# Nanobody design against a low molecular weight protein tyrosine phosphatase family protein

The target is a low molecular weight protein tyrosine phosphatase family protein from Betaproteobacteria.

Target sequence: MPTDLINVLFICGKNRWRSQTAEQMFAGHPDIACASASLSHDVDVAVTGELLEWAELIFVMEPEHKDKLSDRFKDHLRGKRVVCLGILDHYKYMDPALVKLLRIKVPPHLPGGGQVY

Starting nanobody, numbered sequentially along the chain: QVKLQQSGGGLVQPGGSLRLSCAASESIFNAEGLGWYRQAPGNQRELVATITIAGATNYADSVKGRFTISRDNAKNTVYLQMNNLEPGDTAVYYCNLERKSREEGLTDYWGQGTQVTVSS

The two are predicted to dock like this:
């Protein structure tokens, strides 16, 4: 076992701004390894079966992303935890408002639960 | 402990091409960081290219459009294809694998280095 980390994948629909922001924010988390990808084939980094097999915890931004993911990759999602964050496509990469939403919505699902006292 | 064995390199004329390889002793799939650096005499080691598990690439401005990083997870190998080489690309090239664990945090592993020389 090369790591004792949880593999986390953040997925957007058409662009990677929300998912790439999340990847950047949580890259330093001591208990996870993270990546980001898009369901669109027209972006630089698209979701693949290999990437989904790597992932243990998957965050999607909108409910239709979860549906689209399931429709295209049904066999790769068996046993995977998929969480919808409910974050609409209103933000550019590293938008402060997006960062604030991700800081609230993501940590409850991570190991250690966001170590804040 | 990850071992990185590099191959490729050598002497080439300007405009030529070389492909560098870096084979890891364990899986590169879960690497937190994976890429290539270079160091010319008298200079600090500088970033050349990186690639993520999802396939996202990043390049130094000086090599963009000429160099391509790729990975072969089945062979635990990362590659650097260098096209249209210039004398300024002359350096020792190092592959780097960054591994993350709870006990150690981020740990860097480096290949032994491969000399690339571009001269007429």
């Amino acid at each position: 076992m090369p790591t004792d980390l949880i593999n986390v994948l953040f997925i957007c629909g058409k662009n990677r701004w929300r998912s790439q922001t999340a990847e950047q924010m949580f890259a330093g988390h001591p208990d996870i390894a993270c990546a980001s990808a898009s369901l669109s084939h027209d972006v630089d980094v698209a979701v693949t079966g290999e990437l989904l097999e790597w992932a243990e915890l998957i965050f999607v931004m909108e409910p239709e992303h979860k549906d689209k993911l399931s429709d295209r990759f049904k066999d790769h999602l068996r046993g995977k935890r998929v969480v919808c964050l409910g974050i609409l496509d209103h933000y550019k990469y590293m938008d402060p408002a997006l960062v604030k939403l991700l800081r609230i919505k993501v940590p409850p699902h991570l190991p250690g639960g966001g170590q804040v006292y | 402990q990850v071992k990185l064995q590099q191959s490729g390199g050598g002497l080439v004329q300007p405009g030529g091409s070389l492909r560098l390889s870096c084979a890891a002793s364990e899986s590169i799939f879960n690497a937190e960081g994976l890429g290539w650096y270079r160091q010319a005499p008298g200079n600090q080691r500088e970033l050349v290219a990186t690639i993520t598990i999802a396939g996202a690439t990043n390049y130094a401005d000086s090599v963009k459009g000429r160099f391509t990083i790729s990975r072969d997870n089945a062979k635990n190998t990362v590659y650097l294809q260098m096209n249209n080489l210039e004398p300024g690309d002359t350096a020792v090239y190092y592959c780097n694998l960054e591994r993350k664990s709870r006990e150690e945090g981020l740990t860097d592993y480096w290949g032994q280095g491969t000399q690339v020389t571009v001269s007429s």

Every structure and outcome here is a computer prediction, not a measurement.

## CDR1 and CDR2 along the target's surface

The first trial, F29L in CDR1, ranks better than the starting design. Phe29 rests against the target's Glu50 and Trp54, whereas Leu29 hydrogen-bonds to Trp54 through its own backbone. Elsewhere in the binder, Asn30 loses its hydrogen bond to Trp54 and Arg102 gains one to the target's Asp4 backbone. The smaller side chain may let the loop settle differently. This design becomes the baseline, the best so far, on which the next trial is built.

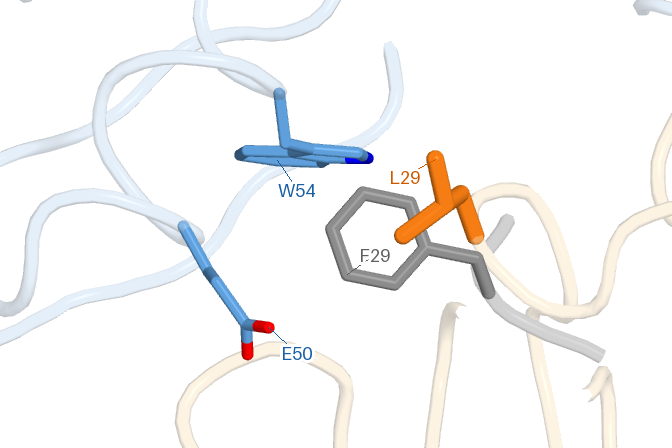
F29L beside the target's Glu50 and Trp54, with the old side chain gray, the new one orange and target residues blue. Only one of the repeated predictions is pictured each time, with dashes for its possible hydrogen bonds; the discussion ignores those that don't recur across predictions.

With E32D, also in CDR1, predicted affinity falls. Glu32 only grazes the target's Ala33, yet with aspartate the model cannot place the binder reliably. The charge is unchanged, so the shorter side chain may be the problem, although so faint a contact explains little. Glu32 stays.

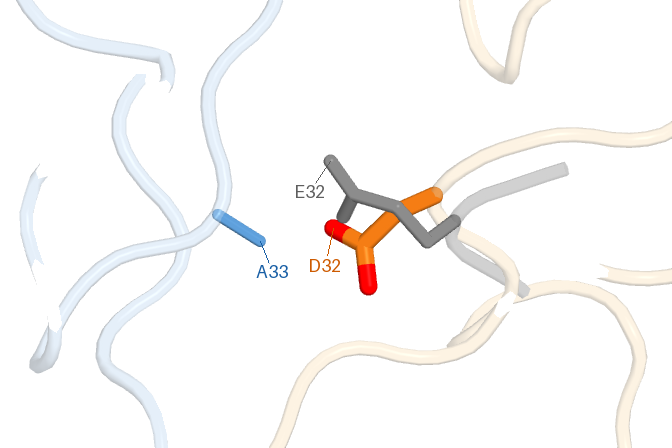
E32D near the target's Ala33.

In CDR2, A56R is predicted to be advantageous. Ala56 just brushes the target's Val45. Arg56 lies against that valine, forms salt bridges with the target's Glu23 and Asp44, and hydrogen-bonds to its Ser36 backbone. Arginine probably suits this acidic patch because its hydrocarbon stem can cover a nonpolar group while its charged tip serves several oxygen atoms. Arg56 joins the baseline.

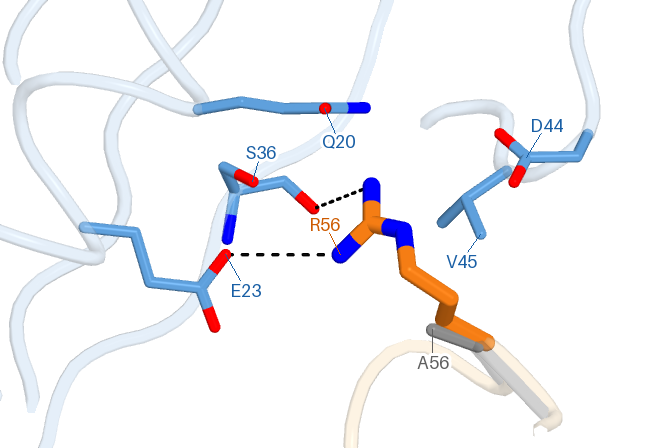
A56R with the target's Gln20, Glu23, Ser36, Asp44 and Val45.

E32Q is predicted to be tolerated, ranking about level with the baseline. Glu32 skims the target's Ala27 and Ala33, while Gln32 sits more closely against Ala33. Glutamine keeps the length and drops the charge, the reverse of aspartate, which suggests that length matters more here. The baseline keeps Glu32.

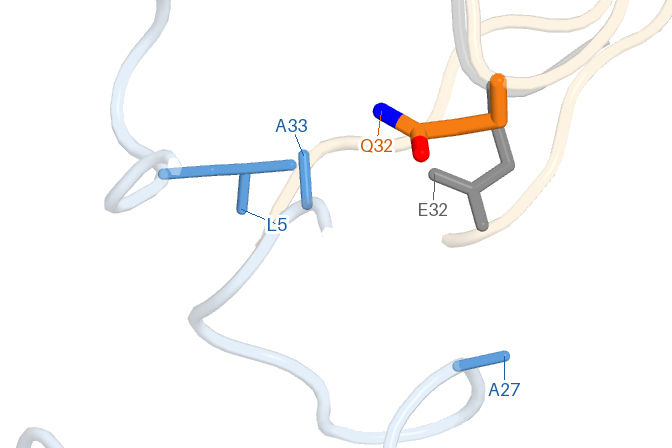
E32Q near the target's Leu5, Ala27 and Ala33.

Predicted affinity rises with G55R in CDR2. Gly55 has only a marginal contact with the target's Val45, but Arg55 reaches a salt bridge with Glu50 on a target helix. Its neighbor Arg56 gives up the bridge to Asp44, so the new charge pair appears to be worth more than the lost one. Arg55 is carried forward.

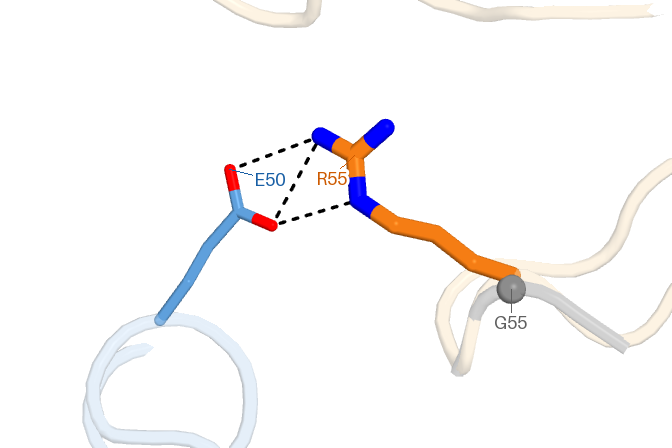
G55R and the target's Glu50.

## CDR2 at the target's Leu51 and Trp54

The double mutation I53F/A54S ranks far worse. In the baseline, the binder's Ile53 leans on the target's Trp54, and its Ala54 on Leu51. After the change, the model finds no dependable binding arrangement. A bulky ring could crowd this nonpolar patch, and a hydroxyl could lack a partner there, but the trial cannot separate the two. Neither mutation is kept.

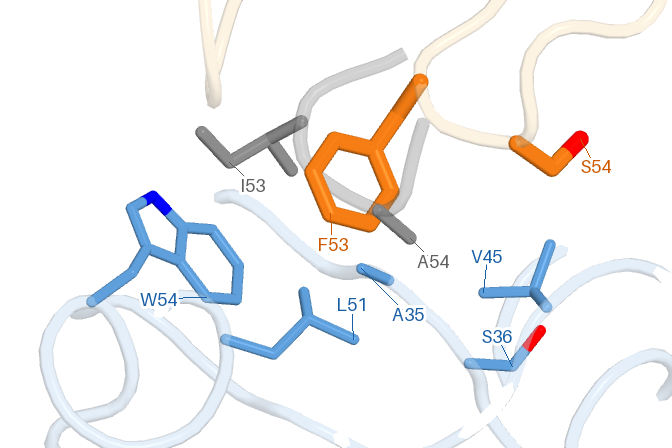
I53F/A54S among the target's Ala35, Ser36, Val45, Leu51 and Trp54.

A54F alone is predicted to be severely damaging. Alanine's methyl group meets the target's Leu51, and with phenylalanine in its place the binder's position becomes uncertain. Both side chains are hydrophobic, so the likely limit is space. Ala54 remains.

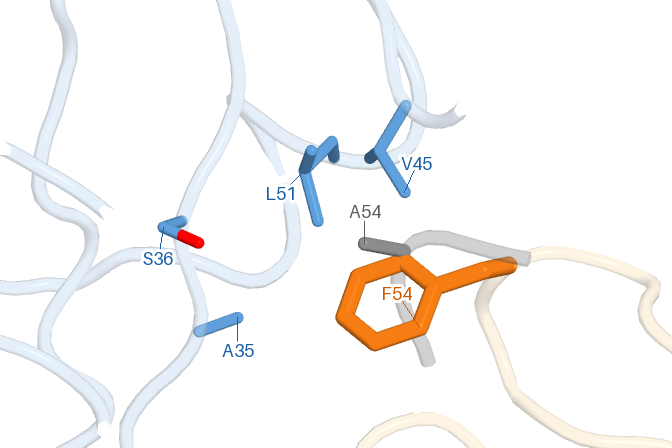
A54F beside the target's Ala35, Ser36, Val45 and Leu51.

## CDR2 and the target's acidic side chains

R56Y lowers predicted affinity. Arg56 holds a salt bridge with the target's Glu23 and a hydrogen bond with Ser36, besides touching Val45. Tyr56 lies against Asp44 and Val45 but makes neither polar link. Covering the surface seems a poor substitute for pairing with its charged and polar groups, and the baseline retains Arg56.

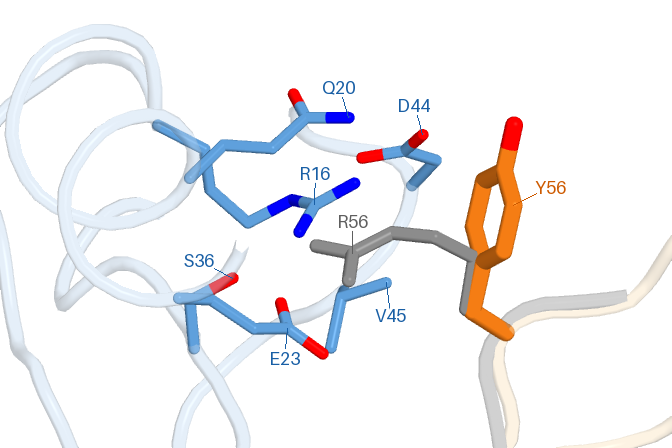
R56Y with the target's Arg16, Gln20, Glu23, Ser36, Asp44 and Val45.

For R55E/R56K, the ranking is far worse. Glu55 puts a negative charge beside the target's Glu50, where Arg55 has a salt bridge. Lys56 keeps the Val45 contact and pairs with Asp44, but loses Glu23 and Ser36 and comes close to the target's positively charged Arg16. Either repulsion could contribute, as could the lost bonds. Both arginines stay.

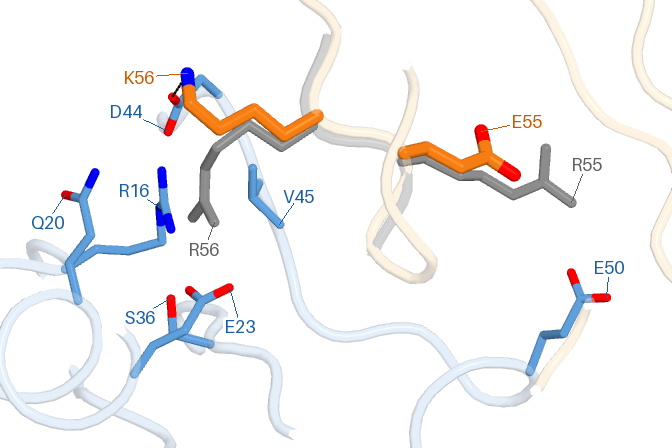
R55E/R56K among the target's Arg16, Glu23, Ser36, Asp44, Val45 and Glu50.

## CDR3 at the target's N-terminal loop, with its CDR2 partners

In CDR3, R102F is predicted to be strongly damaging. Arg102 lies along the target's Asp4 and Asp31, hydrogen-bonding to the backbone of the first and forming a salt bridge with the second. With Phe102, no trustworthy complex emerges. The ring cannot make those polar bonds, and its rigid shape may fit poorly between the two target loops. The mutation is dropped.

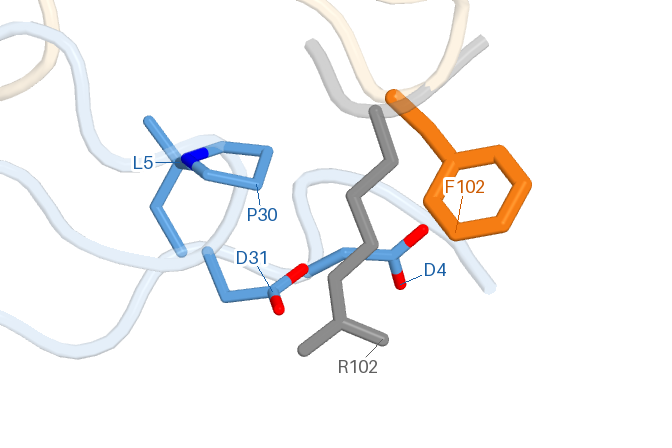
R102F near the target's Asp4, Leu5, Pro30 and Asp31.

Next door, S101A leaves predicted affinity about unchanged. Ser101 makes only glancing contact with the target's Asp4, and Ala101 has no consistent partner. The hydroxyl apparently contributes little, and the baseline stays as it is.

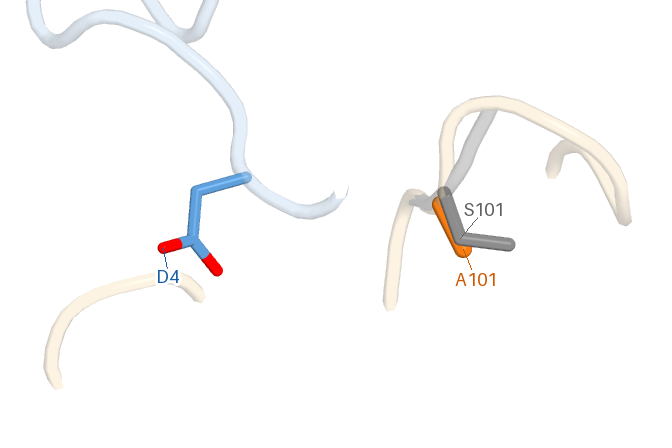
S101A beside the target's Asp4.

T52N/S101T, which changes CDR2 and CDR3 together, ranks better. Thr52 has no lasting contact with the target, while Asn52 just reaches Glu23. Thr101 keeps serine's light touch on the target's Asp4 and extends it to Leu5. The binder's Arg56 also comes to rest against the target's Gln20. These small changes may add up to a closer fit, but neither mutation can be credited alone. Both enter the baseline.

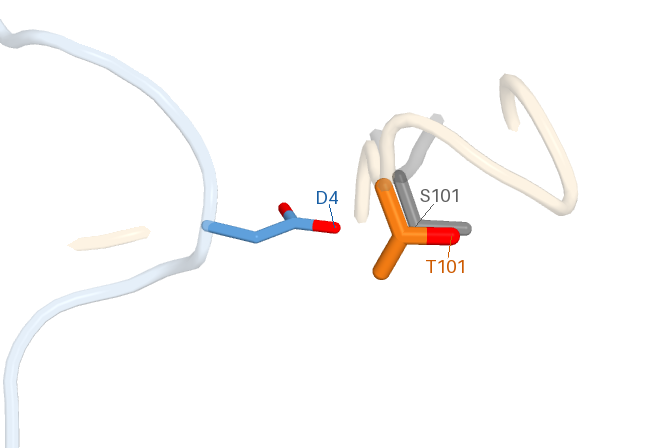
The S101T mutation near the target's Asp4.

Predicted affinity falls steeply with T101N/R102E. Asn101 loses threonine's faint contacts with the target's Asp4 and Leu5. Glu102 touches only Thr3, giving up arginine's hydrogen bonds with Asp4 and its salt bridge with Asp31, and the binder's Lys100 slips away from the target's Pro30. A negative charge near two aspartates is a plausible cause, though Asn101 may share the responsibility. The pair is discarded.

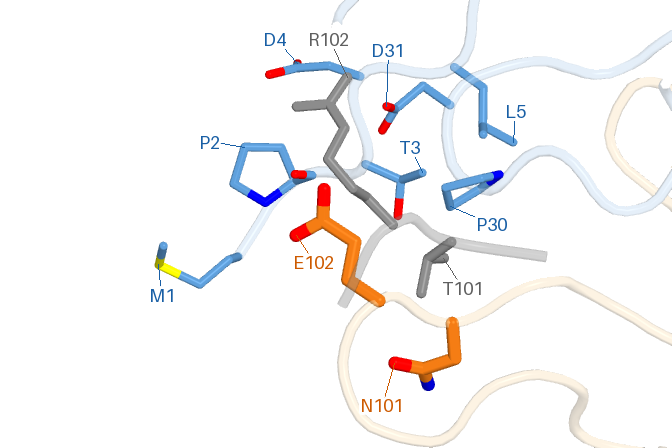
T101N/R102E with the target's Thr3, Asp4, Leu5, Pro30 and Asp31.

## Side-chain shape in CDR2 and CDR3

I53L in CDR2 ranks far worse. Ile53 nestles against the target's Leu51 and Trp54, but with leucine the model cannot settle on a placement. The two residues have the same atoms and differ in where they branch, so this spot probably demands a particular shape. That reading also fits the earlier double mutation containing Phe53. Ile53 is retained.

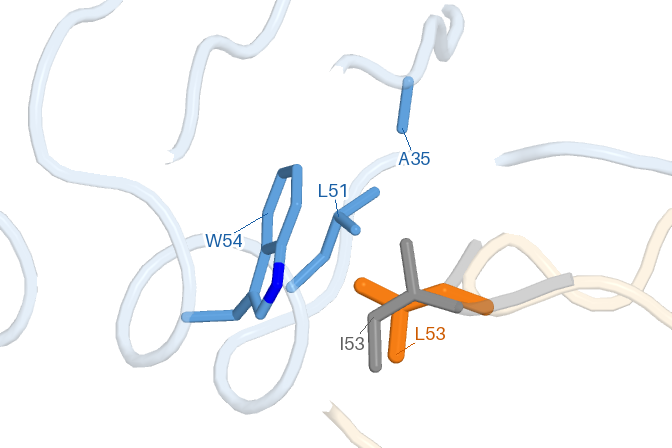
I53L beside the target's Ala35, Leu51 and Trp54.

R102L in CDR3 is predicted to be tolerated, with no clear gain or loss. Leu102 lacks arginine's hydrogen bonds and salt bridge but fits against the target's Asp4, Leu5 and Asp31, while the binder's Arg56 regains its bridge to Asp44. A positive charge at 102 therefore seems dispensable. Leucine may compensate through close packing that the larger, stiffer phenylalanine cannot achieve. The baseline keeps Arg102.

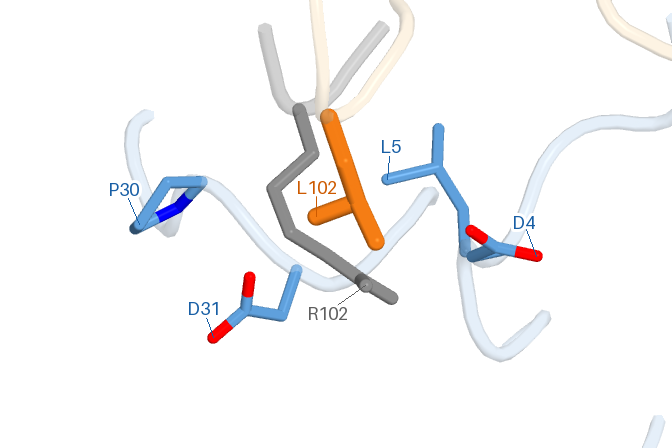
R102L among the target's Asp4, Leu5, Pro30 and Asp31.

## The outer stretch of CDR3

L106I/D108N is predicted to be advantageous. Neither position has a persistent contact with the target before or after, so the contacts do not explain the gain. The pair might alter the loop's shape, or removing a negative charge might help near an acidic surface, but both ideas are conjecture. The two mutations are carried forward together.

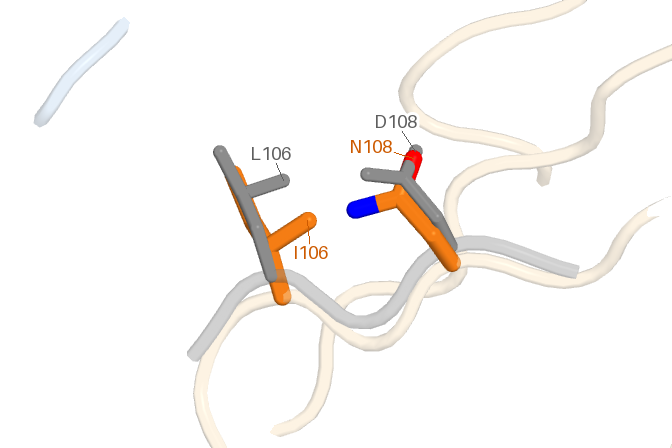
L106I/D108N, with no target residue close enough to be drawn.

## The assembled interface

This last baseline is the best design overall, combining F29L, T52N, G55R, A56R, S101T, L106I and D108N. It ranks far better than the starting nanobody, and its interface is predicted with confidence.

Final sequence: QVKLQQSGGGLVQPGGSLRLSCAASESILNAEGLGWYRQAPGNQRELVATINIARRTNYADSVKGRFTISRDNAKNTVYLQMNNLEPGDTAVYYCNLERKTREEGITNYWGQGTQVTVSS

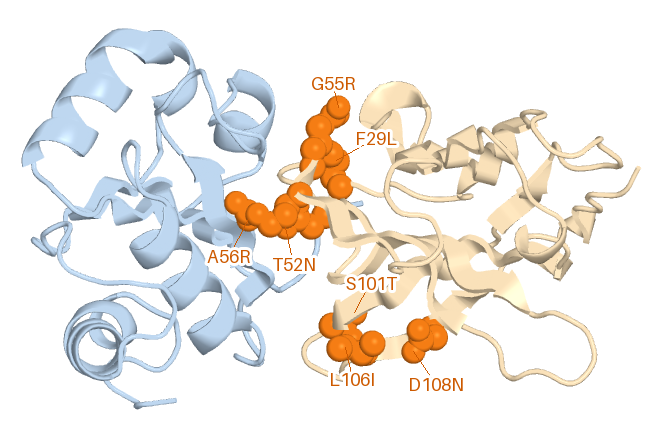
The whole final complex, with the target pale blue, the binder pale orange and the side chains that differ from the start as orange spheres.

## What this target wants from a binder

The predictions favor a snug hydrophobic contact flanked by positive charges. In CDR2, Ile53 fits against the target's Leu51 and Trp54, and Ala54 against Leu51. Keep isoleucine's branching and alanine's small size, since every trial altering either ranks far worse. Beside them, arginine is favored at 55 to pair with the target's Glu50, and at 56 to engage Glu23 and Ser36 while resting on Gln20 and Val45. Asn52 adds a hydrogen bond to Glu23 in the final model, though it is never tested alone.

In CDR3, Lys100 lies against the target's Leu5 and Pro30 and hydrogen-bonds to the backbone of Ala27, His29 and Ile32. It looks like an anchor, but no trial varies it, and the same holds for framework Asn73, which bonds to the target's Glu50. Position 102, facing the target's Asp4 and Asp31, accepts arginine or leucine. Position 101 accommodates serine or alanine, and threonine alongside Asn52.

In CDR1, the predictions favor leucine over phenylalanine at 29, next to the target's Trp54, and glutamate or glutamine over aspartate at 32. In the final model, the binder's Asn30 also reaches the target's Met1 and Thr3.

The mutations to avoid are aromatic rings at 54, 56 and 102, and leucine at 53. Phenylalanine at 53, lysine at 56 and glutamate at 55 or 102 are also suspect, although each appears only within a double mutation predicted to be damaging.